# Fitting a minibinder to a DUF4920 protein

The starting design is a helical minibinder of 79 residues, modelled against a DUF4920 domain-containing protein from Gemmatimonadota.

Target sequence: MRSALIASMPSLLVAMSCATVGGLRTEPLDRGVARRYSAPFDSVMTVVPAAVVSAGLDLKESQCYGDSLCVVIGTEGMTVGPSGNMGSMARVVVEATGDATIIRVLSRRRMANQVAAKEDYSLEILSQIEARLGLPHL

Starting binder: MYEEFKEVLEKEKISQLPEADQRRINEILREQEAAGQPGLAIAKVYFLLKRRAKSGGEGSETAKRILEAIKELFRRPPQ

Modelled complex:
């Protein structure tokens, strides 16, 4: 029995309900791995594109709401052309809070049963952000 | 990072892009600098170049080259 391939056929049905950039964009913004940084919003936003790319994702979209909230989405599979439907996605929410910034990274696989894809880019993205901000060594 | 980003754009000769793209990039840089949002300028220019690169038409190879240089900048270890 080809259960893995048959699971791929249910994955066609899951592909109709698969995580998409649009779906990830509209998920509640308070989801994901959260970190609070003593860094200004502008400083964080300057390094977020580089952090996403350094984690291995292609920058897919960015939407900002004034100077206090931005949502950046990266997708895996940029090297295979425009239909990178396999792989993972990450949403980076950057929110100003007084003189600090909260970042929330939500990772999703495009295909729920995709075993080989890297499942969680959140900690790598956060690590890249922290390194680029030079956040406290103390 | 923003100043290094602008240096990459100059070094990689954005003058080889279609003139409309050159004007749009310069407008983005000007507007976002005035607004104090260099991170947003980086993102907007990146996506303009990505759109041109995907077009397959005039300037698409130039845009791909510039995007690769920008990605290389992004991958440099933080200073």

The binder sits across a surface of helices and strands. Its helix 3 follows the strands, with L40 against target C64, Y46 and K50 reaching target D58 and L59, and F47 lying over target L59, K60 and E61. Binder I42 and F74, the latter on helix 4, meet a target helix around P49, while the tail runs past target A131 and R132.

All structures and outcomes here are computed, and none has been checked by experiment. Each trial makes one substitution in the parent, meaning the best design so far, and is compared with it.

## Helix 4 and the middle of helix 3

Trial 1 makes F74Y, and predicted binding drops sharply. In the parent, F74 rests on the nonpolar target residues P49, A50 and V53, and its backbone hydrogen-bonds to target S54 and R132. With tyrosine, the binder has no reliable placement, so there are no new contacts to inspect. The added hydroxyl may be too bulky or too polar for this patch. F74 stays.

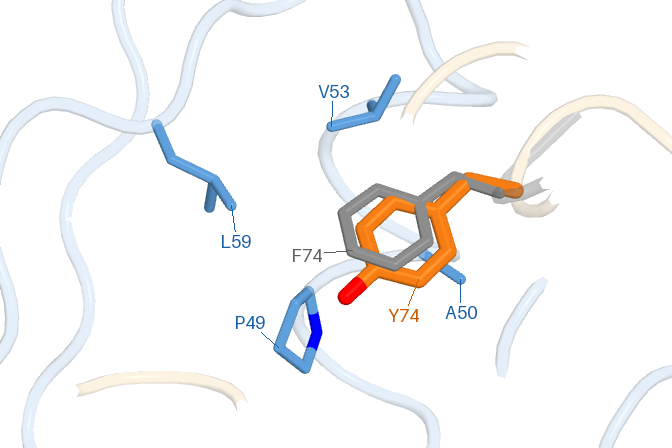
F74Y beside target P49, A50, V53 and L59, with the old side chain in gray, the new one in orange and target residues in blue. The close-ups each come from a single predicted structure, whose polar contacts are dashed; the description keeps to bonds found in a majority of the models.

Trial 2 tests Y46F, and the result is predicted to bind about as tightly as the parent. Removing the hydroxyl costs the hydrogen bond to target D58, but the ring still leans on target L59, and binder L40 picks up a contact with target D67. The hydrogen bond seems dispensable, perhaps because binder K50 also engages D58. With no clear gain, the parent keeps Y46.

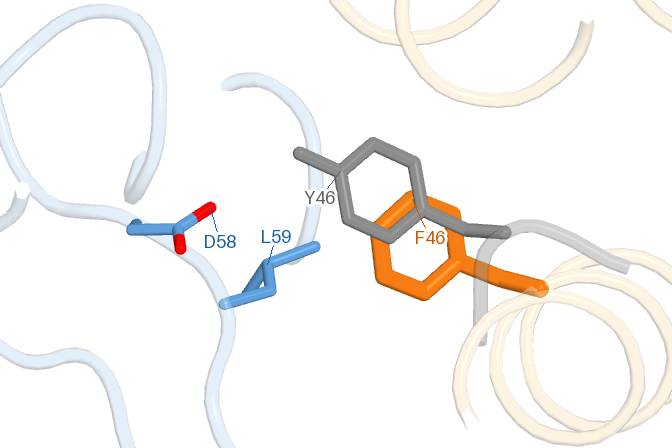
Y46F with target D58 and L59.

After R75Q in trial 3, the binder is predicted to bind more loosely. R75 only grazes target V53, S54 and R132, yet the shorter, neutral glutamine leaves the position of the binder uncertain. Such faint contacts do not explain the loss. Arginine might support helix 4 or the binder's charge balance, and it is retained.

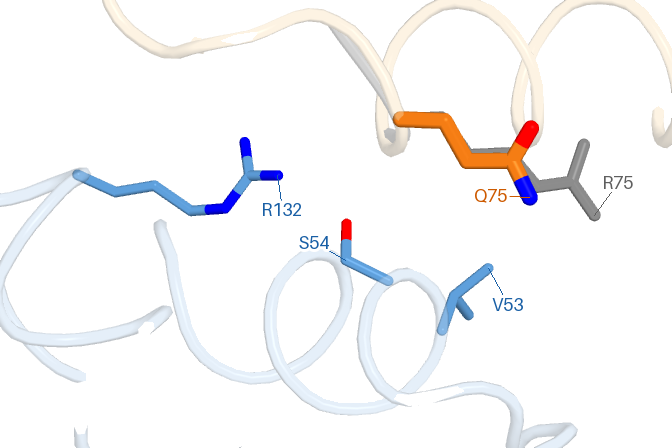
R75Q with target V53, S54 and R132.

## Helix 2, the tail and helix 4

Were the binder to take on A35R, as in trial 4, the predicted result would be a large improvement in binding. Neither alanine nor arginine makes a steady target contact from this spot on helix 2. The visible change is nearby, where binder Q37 gains a hydrogen bond to target D67. A positive charge may help draw this end of the binder toward that acidic residue, though the evidence is indirect. The A35R design becomes the parent.

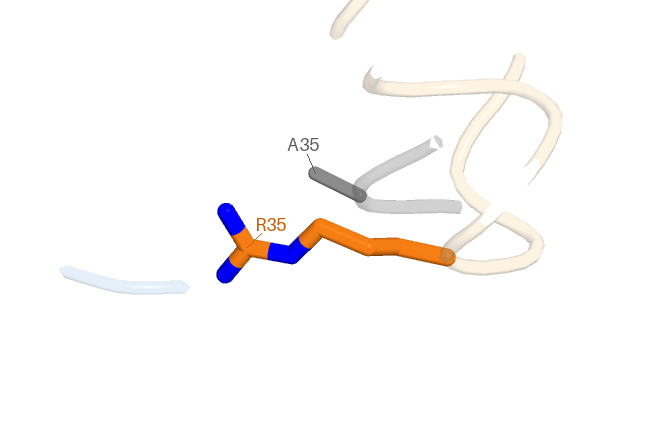
A35R, with no target residue close enough to be drawn.

With P78M in trial 5, computed binding falls steeply. The tail's proline nestles against target A131 and R132, whereas methionine touches only R132. The effect reaches helix 3 as well: binder I42 loses target T46, and binder F47 loses target L59 and K60. Proline's ring restricts the backbone, so it may hold the tail in a shape that helps seat the whole binder. P78 is kept.

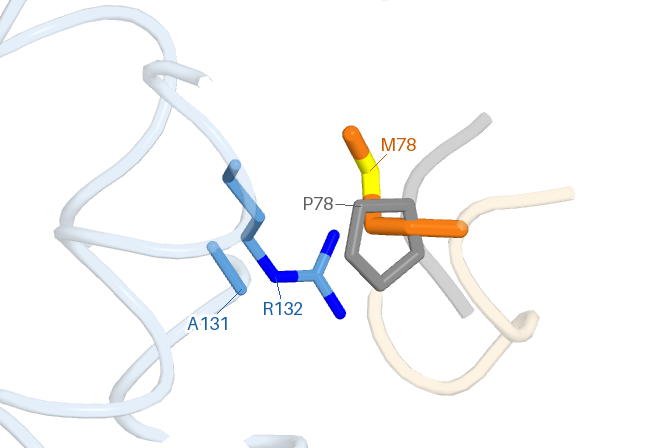
P78M with target A131 and R132.

Trial 6 evaluates F74M, which gives a much looser predicted binder than the parent. Methionine covers the same target residues as phenylalanine does in this parent: P49, A50, V53 and L59. However, the backbone hydrogen bond to target R132 disappears and binder I42 slips off target T46, while binder Q37 gains packing against target D67. A flexible chain probably fills this site less well than a flat, rigid ring, even though both are hydrophobic. The parent is unchanged.

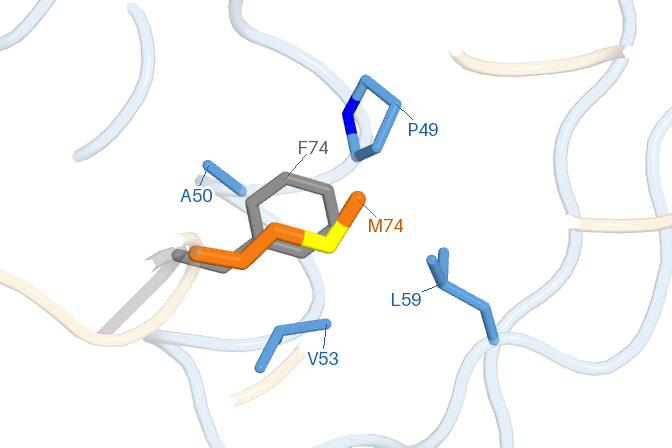
F74M with target P49, A50, V53 and L59.

## The start of helix 3 and the C-terminal contacts

Following L40Q in trial 7, the binder is predicted to bind more tightly. Leucine touches target C64 and D67 and has a backbone hydrogen bond to target D42. Glutamine gives up the D42 and D67 contacts, keeps C64, reaches target C70 and hydrogen-bonds to the backbone of target G66. A polar tip plausibly suits this loop, where the backbone offers a partner that leucine's side chain cannot use.

The neighbours adjust too. Binder Q37 trades its hydrogen bond to D67 for packing, binder P38 settles against D42, and binder I42 gains contact with target P49. L40Q joins A35R in the parent.

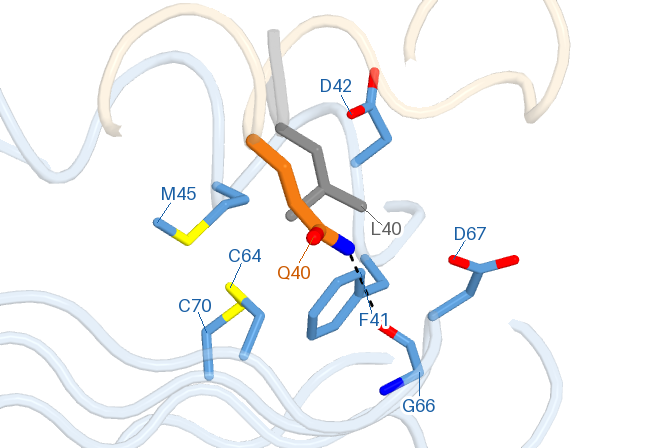
L40Q among target F41, D42, M45, C64, G66, D67 and C70.

If the binder takes on P78Y, as in trial 8, the expected result is a loss of binding. Like methionine, tyrosine keeps the contact with target R132 and loses the one with target A131. Two quite different large side chains now share that defect, which suggests that proline's compact shape or its constrained backbone matters here. The proline stays.

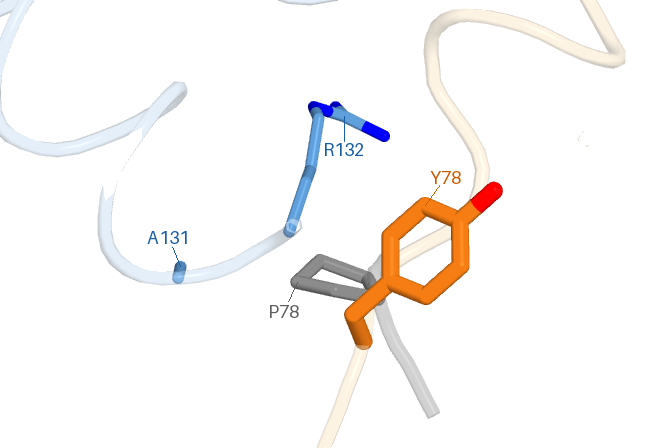
P78Y with target A131 and R132.

Given P38H in trial 9, predicted binding rises. At the start of helix 3, proline simply lies against target D42. Histidine instead forms a backbone hydrogen bond to D42, and the backbone of binder G39 gains one to target T46. Replacing proline frees a backbone NH, and the exposed NH groups at the start of a helix pair well with aspartate. That may contribute, but this trial cannot separate it from an effect of the histidine ring. P38H is carried forward.

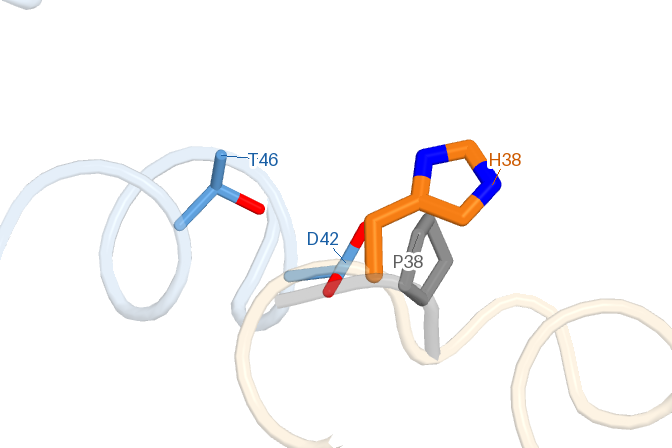
P38H with target D42 and T46.

Trial 10 introduces F74H, and the new binder is predicted to be far looser than the parent. Histidine preserves the packing on target P49, A50 and V53 and the backbone hydrogen bonds to target S54 and R132. Only binder R75 loses a contact, with V53, which hardly explains so large a drop. The smaller, polar ring is probably a poor match for a nonpolar surface, since burying its nitrogens means stripping away their water. F74 remains.

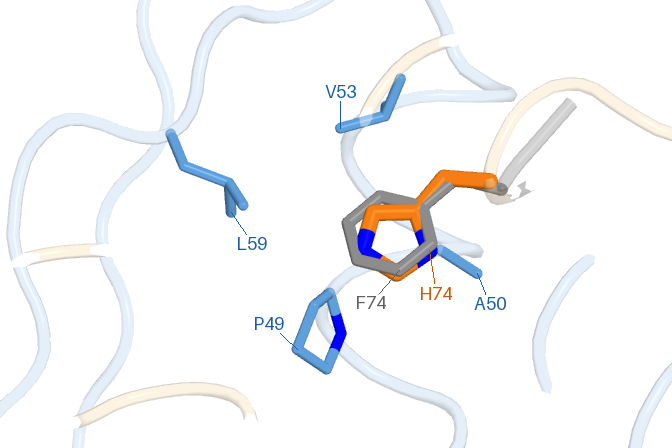
F74H with target P49, A50, V53 and L59.

After H38S in trial 11, the binder is expected to bind much more loosely. Serine keeps the backbone hydrogen bond to target D42, and binder Q37 even regains its hydrogen bond to target D67. The contacts therefore do not account for the result. They do suggest that freeing the backbone is not enough to explain histidine's advantage, and that its size or ring chemistry matters too. The parent keeps H38.

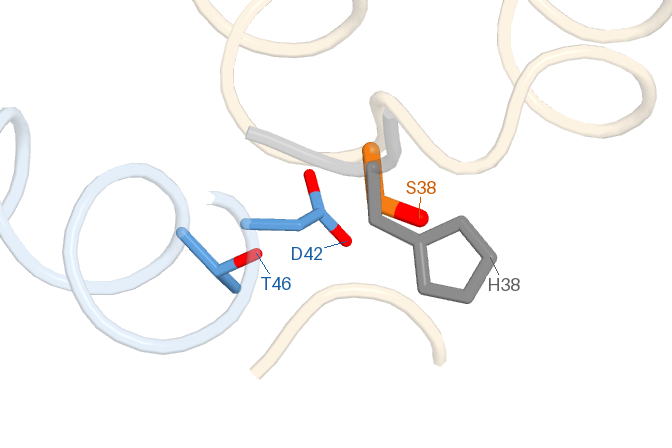
H38S with target D42 and T46.

## The flanks of helix 3, helix 4 and the tail

Should the binder adopt K54L, as in trial 12, no real change in binding is predicted. In the starting design, binder K54 sits near the like charge of target K60, but in the current parent it has no steady target contact. Leucine makes none either, so there appears to be little repulsion to relieve and no packing to gain. The substitution is not kept.

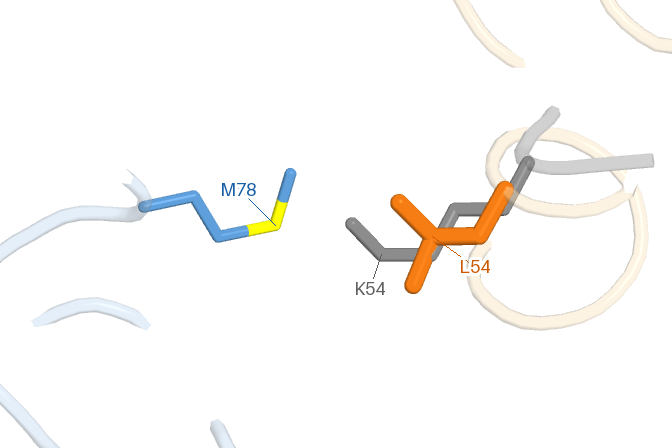
Binder substitution K54L near target M78.

With Q37I in trial 13, computed binding stays about level. This loop residue moves from target D67, as glutamine, to target C64, as isoleucine. Binder H38 gains packing and a further hydrogen bond with target D42, and binder Q40 gains a hydrogen bond to the backbone of target S62.

In exchange, binder G39 loses its backbone hydrogen bonds to target D42 and T46, and binder R35 loses a salt bridge that it has by now formed with D67. Gains and losses appear to cancel, and Q37 stays.

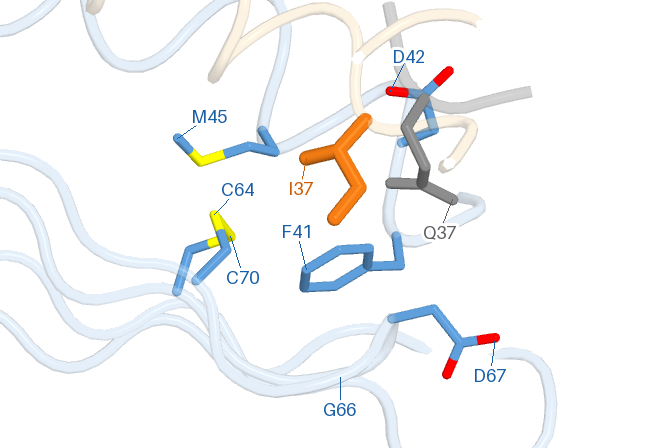
Q37I among target F41, D42, M45, C64, G66, D67 and C70.

Trial 14 tests F74R, yielding a far weaker predicted binder than the parent. The binder adopts a different pose, in which arginine hydrogen-bonds to target Q63 and lies against target Q63 and Y65, in place of the P49, A50 and V53 patch. A charged side chain is probably costly to bury on that patch, especially near the positive target R132. Phenylalanine is retained.

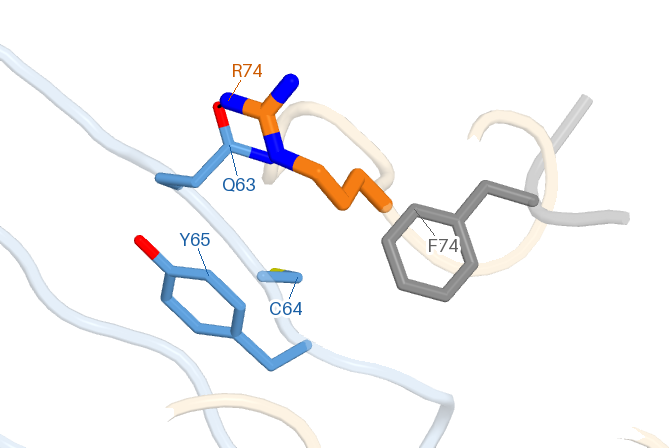
F74R with target Q63, C64 and Y65, the old binder laid onto the new pose.

After K54R in trial 15, the binder is predicted to bind much as before. Arginine preserves the positive charge and, like lysine and leucine, finds no steady partner on the target. This position seems to lie outside the working interface, and the parent keeps its lysine.

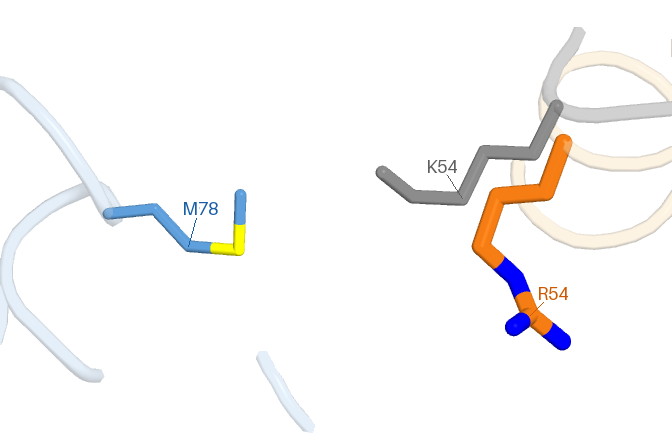
Binder substitution K54R near target M78.

Were the binder to carry R76L, as in trial 16, predicted binding would be essentially unchanged. This tail residue hydrogen-bonds to target R132 through its backbone, which leucine does just as arginine does. That probably explains why such a different side chain is tolerated. R76 stays.

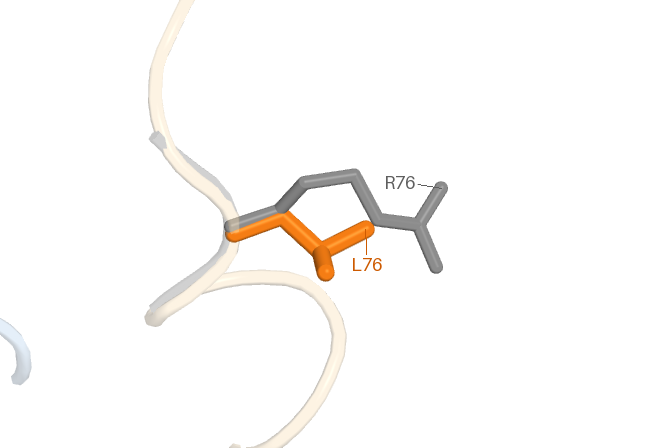
R76L, with no target residue close enough to be drawn.

## The resulting interface

The best design is the one from trial 9, carrying A35R, P38H and L40Q. It is predicted to bind far better than the starting design, and its interface is modelled with confidence.

Final binder: MYEEFKEVLEKEKISQLPEADQRRINEILREQEARGQHGQAIAKVYFLLKRRAKSGGEGSETAKRILEAIKELFRRPPQ

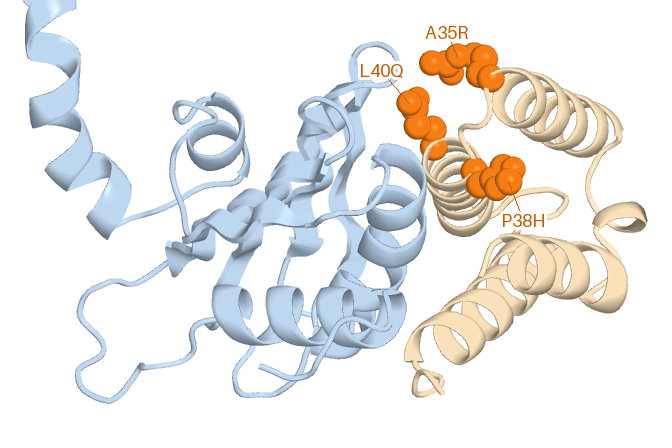
The whole final complex, with the target in pale blue, the binder in pale orange and the side chains that differ from the start as orange spheres.

## What this target wants

On the target's nonpolar P49, A50 and V53 patch, the predictions favor phenylalanine at binder position 74. Tyrosine, methionine, histidine and arginine all fare far worse, even though methionine and histidine touch the same patch. Close by, the predictions favor arginine over glutamine at 75, and compact proline at 78 against target A131 and R132, where methionine and tyrosine are best avoided.

Around the start of helix 3, they favor polar side chains of particular kinds: arginine at 35 to pair with target D67, histidine at 38 beside target D42, and glutamine at 40 to reach the backbone of target G66. Serine is no replacement for that histidine.

Along the target's strands, the modelled interface uses an aromatic ring at binder position 46, with or without its hydroxyl. Binder F47 and K50 also hold this region, though neither is varied here. Binder positions 37, 54 and 76 accept the substitutions tried with little predicted effect, making them the likeliest places to allow variation.